The target is a BlaI/MecI/CopY family transcriptional regulator from Priestia, possibly shown here as a single domain.

Target sequence: MKLKTFKIHEKGLKRFFGPLEAEIMLIVWNENNVTIKKVQTLLGGKKSIHFSTIMTVMNRLVQKEILQKKPQGKAFVYICRFTKDEFFEIQLKQLVYELIDEFGSKVIYHALARLQEVDIHLVKKLEQKVKEVKETRL

Starting binder sequence: GRSRREVEDRLNSPDARAFRREARDAIERARNGEQRILLAVSYALLVPLILDGSISPESAGRIFRRIAS

Computed backbone of the complex, before any changes:
Amino acid sequence: MKLKTFKIHEKGLKRFFGPLEAEIMLIVWNENNVTIKKVQTLLGGKKSIHFSTIMTVMNRLVQKEILQKKPQGKAFVYICRFTKDEFFEIQLKQLVYELIDEFGSKVIYHALARLQEVDIHLVKKLEQKVKEVKETRL
Amino acid sequence: GRSRREVEDRLNSPDARAFRREARDAIERARNGEQRILLAVSYALLVPLILDGSISPESAGRIFRRIAS
């Protein structure tokens, strides 16, 4: 999977995808395999999105190794390489390792700051463990 | 858009509380500092995804267990 950037200020799937890509991914995850025509129908006729536009986006998702493209007669069927859960697992794990790689162990302090609003008890326990390690090593 | 009360309700549902308890326990029992960092950062990243509806708390639990394995 070749997603290089997590858009931290976006919401939902827009953190990973452009708007049309996100809509298409929701369809493909729900349908398991689809043609471009099926995707066009499910996007709804009210938007009137051209077949070629959908084809371009879906082929880009194949290039990113998120979808697979298989011939079926004279058309192609597109299949998700990953379930929605597997996609998020892979992206989050990659992001975590990139953060650790860039910032080292200091990344845990940034995580604790984010957790203060959600789980203050855990934050206090982890902060205490970090203080104890520093005192032992010094 | 969503109110602050609706957001807080997403973190306090039975499934969300179960996820948060599971994540907290795993982080506290992590085998070493490296695993603890991985799990804590993963938990911190999953919470916003639950809050904005990108994943369910049940999905967050499955994802977290895969990361922890």

Nothing here was measured in a laboratory: the structures are computed models, and each effect was judged by how favorably a structure prediction model rated the interface.

## Trial 1: R20Y

R20 sits on the binder's second helix, where its side chain hydrogen-bonded to the backbone of the target's V118. The substitution put tyrosine in its place. The interaction between the target and the R20Y variant was predicted to suffer, and the starting design remained the best design so far. The model did not settle on a reliable placement for the variant, so its contacts cannot be read. Tyrosine is polar at its tip but carries no positive charge, and that loss may be part of the reason.

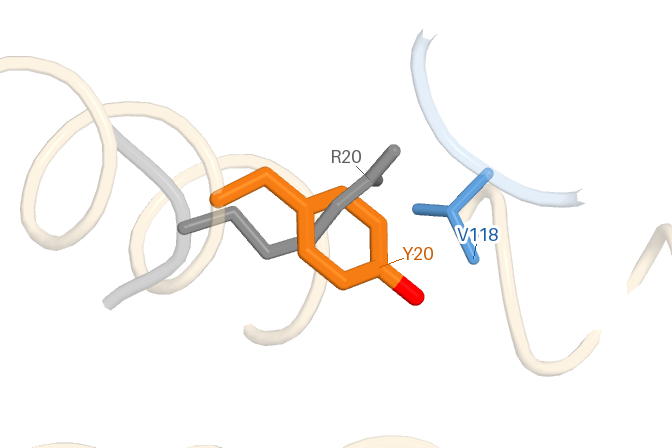
Close-up of R20Y near the target's V118, with the old side chain in gray, the new one in orange and the target's residues in blue. These views use one predicted model apiece and draw its polar contacts as dashes; a bond that most other predictions lack is treated as absent in the text.

## Trial 2: E34R

E34, on the binder's third helix, had no steady contact with the target. The substitution replaced its negative charge with a positive one. The thing to know about E34R is that it was predicted to strengthen the interaction with the target, so it was carried forward. The new arginine made only light contact with the target's Y97 and I100. That is too little to explain the gain with confidence, though the reversal of charge may have mattered more than the touch itself.

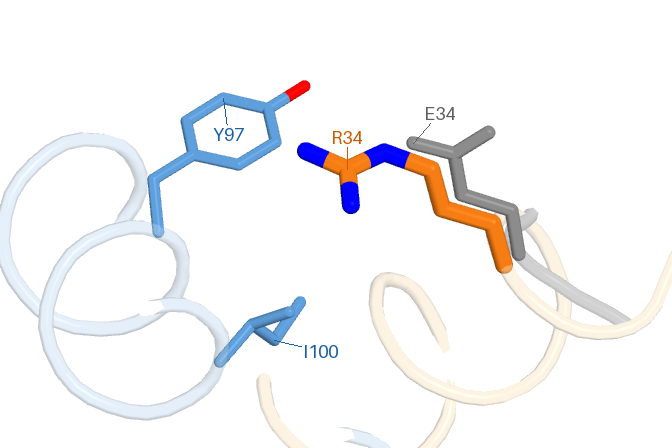
Close-up of E34R beside the target's Y97 and I100.

## Trial 3: Y43F

Y43, on the third helix, lay against the target's L115 and L122 and hydrogen-bonded to its D119. Phenylalanine keeps the ring but lacks the hydroxyl. The complex between the target and the Y43F variant was predicted to bind far less tightly than the best design so far, which stayed unchanged. No dependable pose came out of the model, so there are no new contacts to compare. The likely loss is the hydrogen bond to D119, since the hydroxyl is all that separates the two side chains.

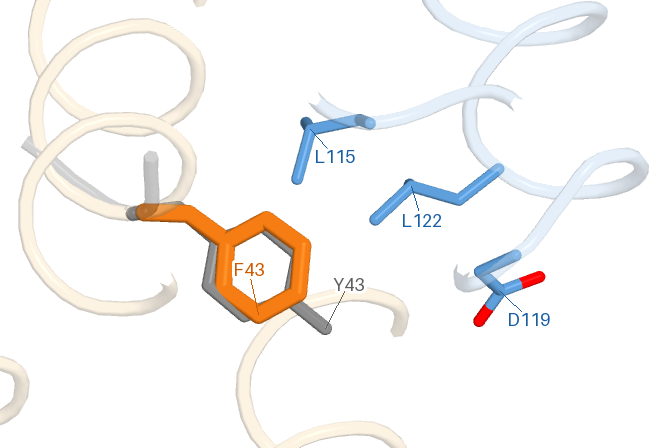
Close-up of Y43F with the target's L115, D119 and L122.

## Trial 4: A44G

A44, next along the third helix, rested its small methyl group against the target's A111 and L115. Glycine has no side chain beyond hydrogen. The interaction between the target and the A44G variant was predicted to suffer badly, and the substitution was dropped. Again the model gave no placement firm enough to interpret. Glycine is known to make helices more flexible, which may have cost more here than the missing methyl contact.

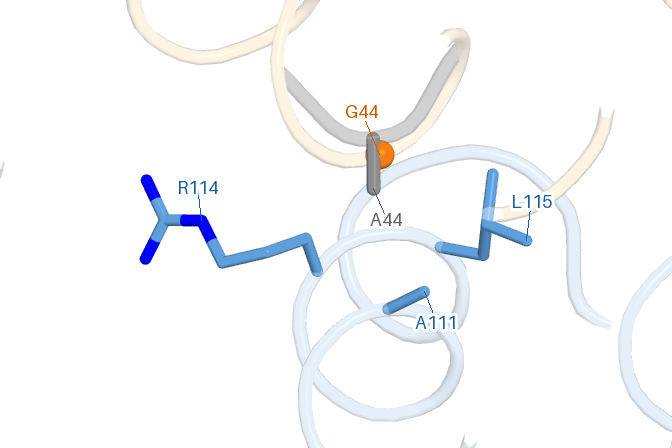
Close-up of A44G with the target's A111, R114 and L115.

## Trial 5: S54T

S54 lies in the loop between the binder's third and fourth helices, where its backbone hydrogen-bonded to the target's K84. Threonine keeps the hydroxyl and adds a methyl group. The thing to know about S54T is that it was predicted to strengthen the interaction with the target, and it joined E34R in the best design so far. The backbone bond to K84 remained, while the new side chain met the target's G12, L13 and F88. The added methyl probably helped by covering some of this largely nonpolar patch. Elsewhere, the binder's I67 gained contact with L92.

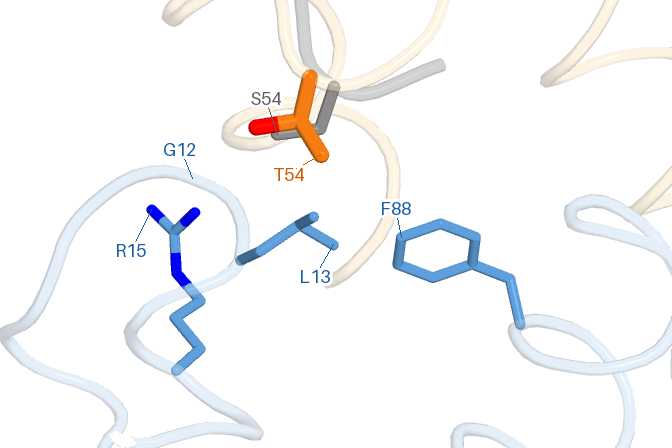
Close-up of S54T with the target's G12, L13, R15 and F88.

## Trial 6: I37V

I37, on the third helix, nestled against the target's I100 and I108. Valine is also nonpolar and branched, but slightly smaller. The complex between the target and the I37V variant was predicted to bind about as tightly as the best design so far, which was kept as it was. Valine touched the same two isoleucines, so the pocket seems to tolerate a small loss of bulk as long as the side chain stays nonpolar.

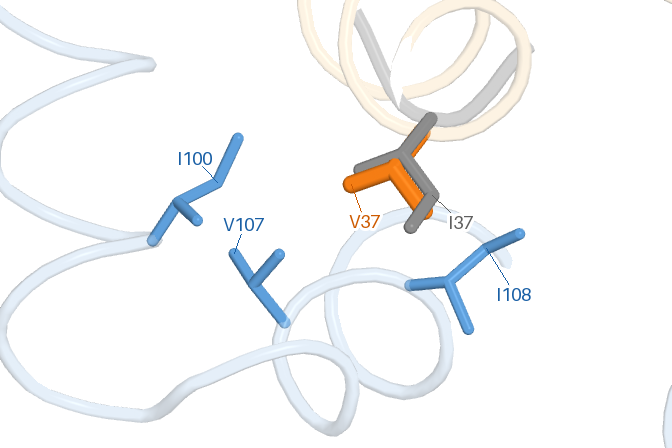
Close-up of I37V with the target's I100, V107 and I108.

## Trial 7: R20H

This trial returned to R20 and its side-chain hydrogen bond to the backbone of V118, now testing histidine. The interaction between the target and the R20H variant was predicted to suffer, and arginine stayed. Histidine only grazed V118. Nearby, the binder's R24 lost its packing against D119, I27 lost contact with L122, and Y43 lost its hydrogen bond to D119. Histidine is shorter than arginine and often uncharged, so it may be a poor substitute for a long, positive side chain.

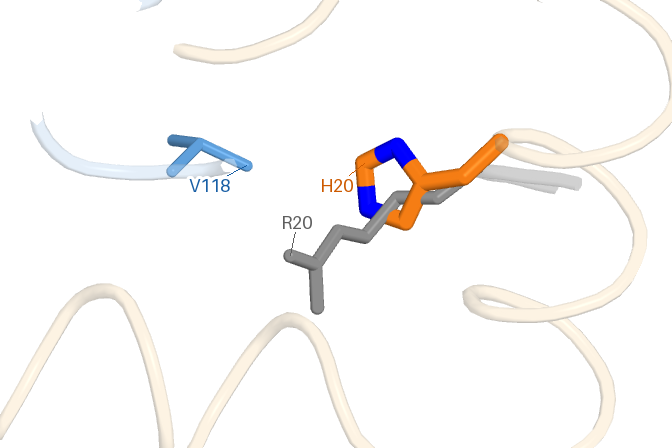
Close-up of R20H near the target's V118.

## Trial 8: R20K

The same arginine was next exchanged for lysine, which is also long and positively charged. The thing to know about R20K is that it was predicted to leave the interaction with the target essentially alone, so the best design so far did not change. The hydrogen bond to V118 was gone, and lysine had only light contact with V118 and D119. Elsewhere, the binder's A40 reached I108 and its R66 formed a salt bridge with E86. Keeping the positive charge near the acidic D119 may be what made this exchange tolerable.

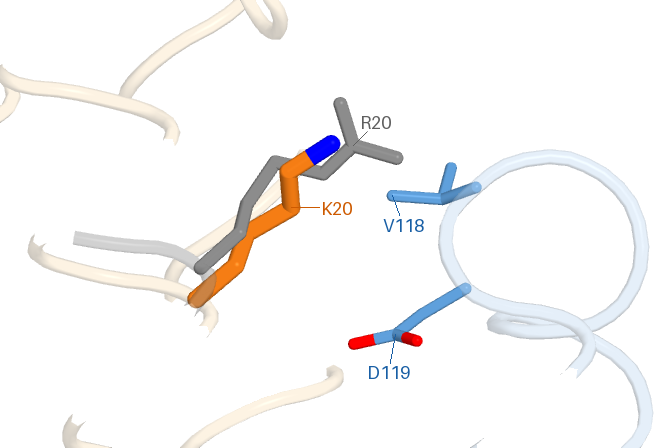
Close-up of R20K with the target's V118 and D119.

## Trial 9: T54L

The threonine gained at loop position 54 touched the target's G12, L13 and F88, while its backbone bonded to K84. Leucine is larger and wholly nonpolar. The complex between the target and the T54L variant was predicted to bind less tightly than the best design so far, so threonine was retained. Yet leucine kept every one of those contacts and added K84, and the binder's D52 gained contact with K11 and G12. The contacts therefore do not explain the loss; leucine's extra bulk or missing hydroxyl may be at fault.

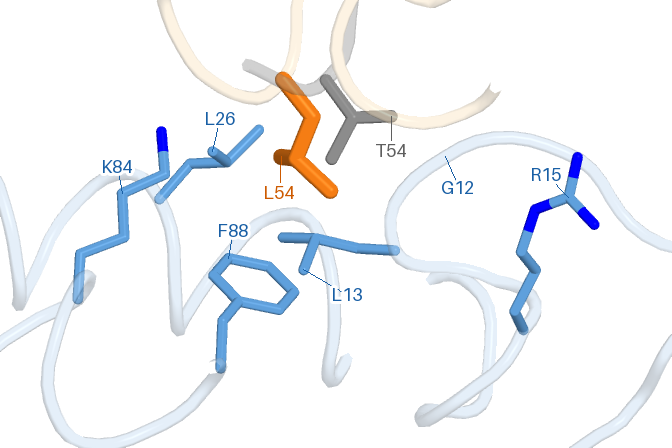
Close-up of T54L with the target's G12, L13, R15, L26, K84 and F88.

## Trial 10: L49F and R66E

Two substitutions were made together. L49, on the third helix, packed against the target's R15 and F88; R66, on the fourth, lay against E89. The interaction between the target and the L49F, R66E variant was predicted to suffer severely, and neither change was kept. F49 met F6, R15 and L92, while E66 formed a salt bridge with K93. Against that, E28 lost K125, I37 lost I100 and L38 lost V96. Placing a glutamate near the target's E89 could cause repulsion, but the pair was tested only together, so the blame cannot be divided.

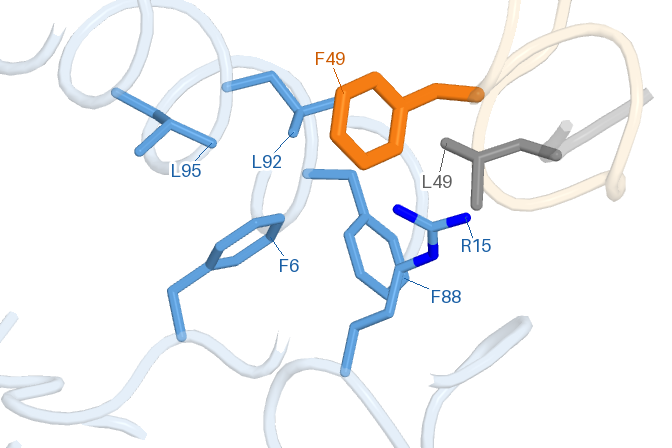
Close-up of L49F, tested together with R66E, with the target's F6, R15, F88, L92 and L95.

## Trial 11: E28Y

E28, on the second helix, formed a salt bridge with the target's K125 and packed along it. Tyrosine gives up the charge for an aromatic ring. The thing to know about E28Y is that it was predicted to leave the interaction with the target nearly unchanged, so glutamate stayed. Tyrosine still lay against K125, and the binder's V7, A40 and Y43 gained contact with V118, I108 and D119 respectively. An aromatic ring can rest favorably against a lysine, which may have offset the lost salt bridge.

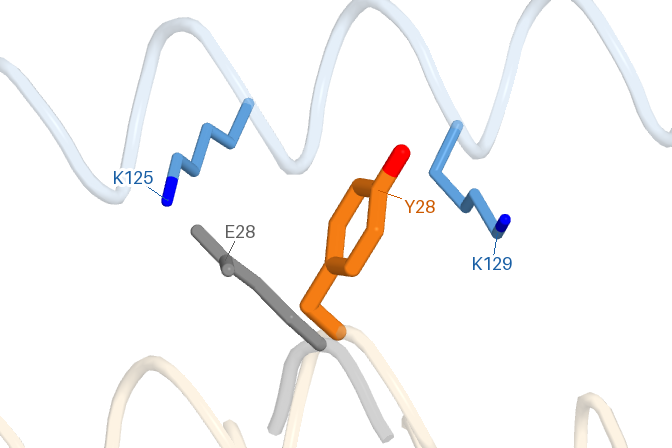
Close-up of E28Y with the target's K125 and K129.

## Trial 12: S56T and S59E

S56, in the loop, had no steady contact with the target, while S59, on the fourth helix, hydrogen-bonded to D85. Both were changed at once. The complex between the target and the S56T, S59E variant was predicted to bind far less tightly than the best design so far, which was left intact. The modelled placement was too uncertain to yield contacts. A glutamate facing D85 would set two negative charges against each other, a plausible cause, though this trial alone cannot separate the two substitutions.

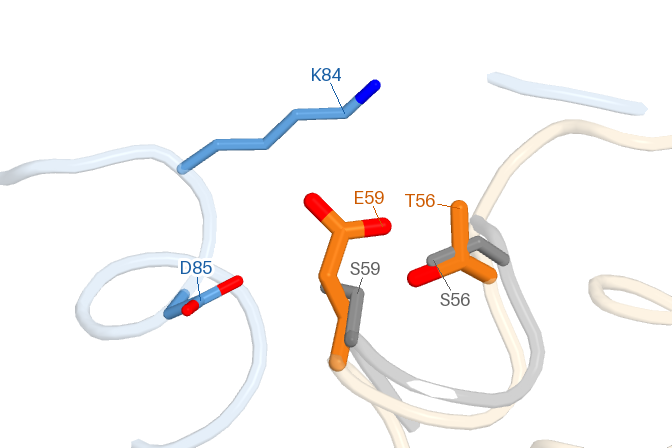
Close-up of S56T and S59E near the target's K84 and D85, with the variant laid onto the earlier design's pose.

## Trial 13: R24L and E28D

On the second helix, R24 packed against D119 and L122 and formed a salt bridge with D119, while E28 paired with K125. Leucine and aspartate replaced them together. The interaction between the target and the R24L, E28D variant was predicted to be largely unaffected, and the original pair was kept. L24 now packed against K129, and D28 formed a salt bridge with that same lysine. I27 gave up L122 and L126 for K129, R20 lost its bond to V118, R34 paired with D101, and R36 reached V133. The new contacts may roughly have balanced the lost ones.

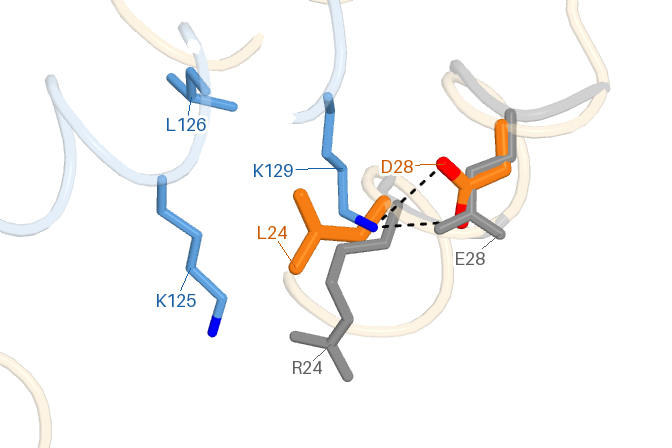
Close-up of R24L and E28D with the target's K125, L126 and K129, with the old binder laid onto the new pose.

## Trial 14: V47L

V47, on the third helix, packed against the target's V118. Leucine is nonpolar too, but larger. The thing to know about V47L is that it was predicted to weaken the interaction with the target, so valine remained. Leucine still met V118, while E28 lost its packing against K125. The space beside V118 may be too tight for the added bulk.

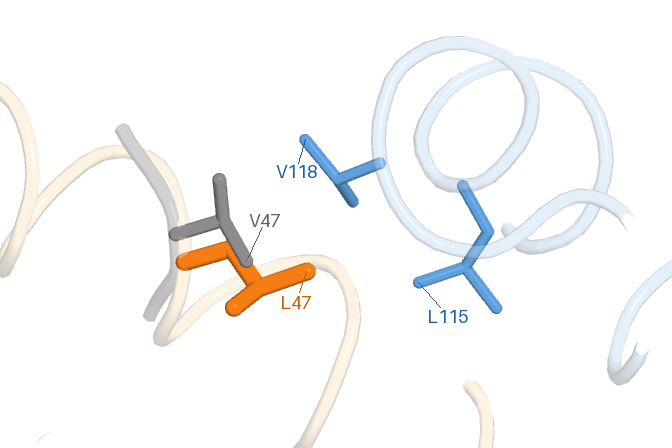
Close-up of V47L with the target's L115 and V118.

## Trial 15: L45E

L45, on the third helix, packed against the target's L92 and L95. Glutamate trades a nonpolar side chain for a negatively charged one. The complex between the target and the L45E variant was predicted to bind far more tightly than the best design so far, and the substitution was carried forward. E45 still touched both leucines and formed salt bridges with R15 and R114, the likely source of the gain. I37 also picked up V107, and D52 shifted its side-chain hydrogen bond from the backbone of G12 to that of L13, while A44 lost A111.

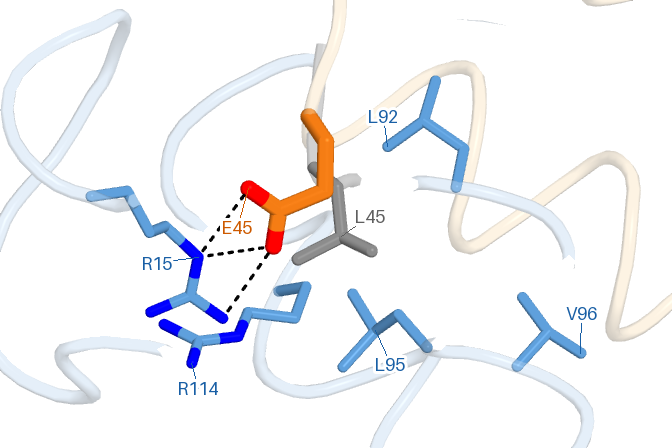
Close-up of L45E with the target's R15, L92, L95, V96 and R114.

## Trial 16: R36F and V41F

Both residues lie on the third helix. R36 packed against the target's L126 but sat near the like-charged K129; V41 touched V96. Each became phenylalanine. The interaction between the target and the R36F, V41F variant was predicted to benefit, and both changes entered the best design so far. F36 met I108 and L126, F41 met V96, L99 and A111, and P48 gained V118, while E45 lost L95. Larger nonpolar surfaces probably suit this greasy region, but the two contributions were not separated.

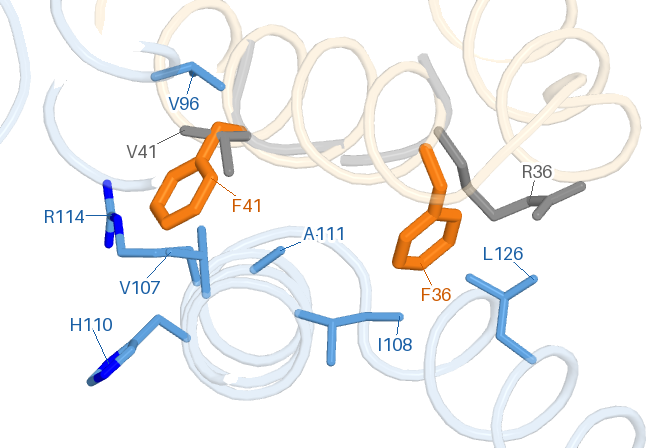
Close-up of R36F and V41F with the target's V96, V107, I108, H110, A111, R114 and L126.

## Trial 17: S59E

S59 still hydrogen-bonded to the target's D85, and glutamate was now tried there alone. The thing to know about S59E is that it was predicted to weaken the interaction with the target greatly, so serine stayed. The model offered no trustworthy pose. Repulsion between glutamate and D85 is the simplest explanation, and this result shows that S59E needs no partner to do harm.

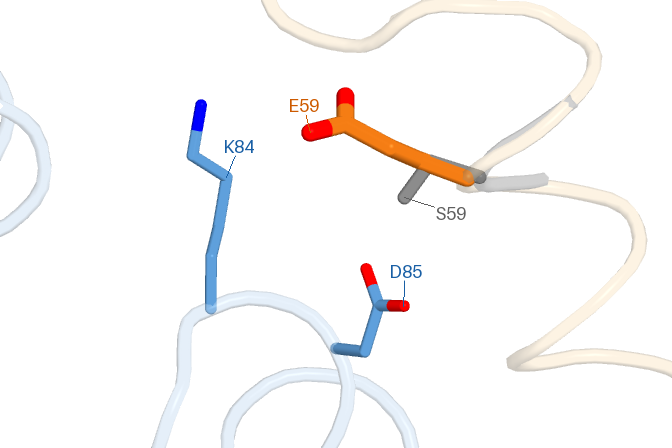
Close-up of S59E near the target's K84 and D85, with the variant laid onto the earlier design's pose.

The overall best design carries E34R, R36F, V41F, L45E and S54T, and is predicted to bind far more tightly than the starting one.

Final binder sequence: GRSRREVEDRLNSPDARAFRREARDAIERARNGRQFILLAFSYAELVPLILDGTISPESAGRIFRRIAS

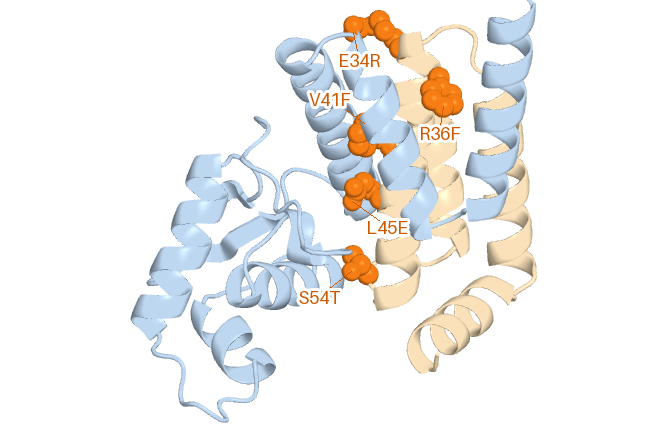
The whole final complex, with the target in pale blue, the binder in pale orange and the side chains that differ from the start as orange spheres.

## What this target wants from a binder

The predictions favor a third helix that carries most of the interface and matches its side chains to what each faces. Against the target's nonpolar surface around V96, L99, I100, I108 and L126, positions 36, 37 and 41 want nonpolar groups. Phenylalanine at 36 and 41 was favored as a pair, and position 37 accepted either isoleucine or valine. Size still has limits: beside V118, position 47 favored valine over leucine.

Charge counts most clearly at position 45, where glutamate can reach the target's R15 and R114 while still touching L92. Position 43 needs tyrosine's hydroxyl for D119 as well as its ring, and position 44 favors alanine over glycine. Arginine at 34 was also favored, for reasons its contacts leave unclear.

On the second helix, position 20 favors a long, positive side chain: lysine served about as well as arginine, while tyrosine and histidine did not. Position 28 is more forgiving, accepting tyrosine alone or aspartate alongside R24L.

At the loop, position 54 favors threonine over both serine and leucine. On the fourth helix, position 59 should keep a small polar group such as serine beside D85 and avoid glutamate. Retaining R62 and R66 to face the acidic D85 and E89 also looks sensible, although R66E was tested only with L49F, so the harm seen there cannot be assigned to either.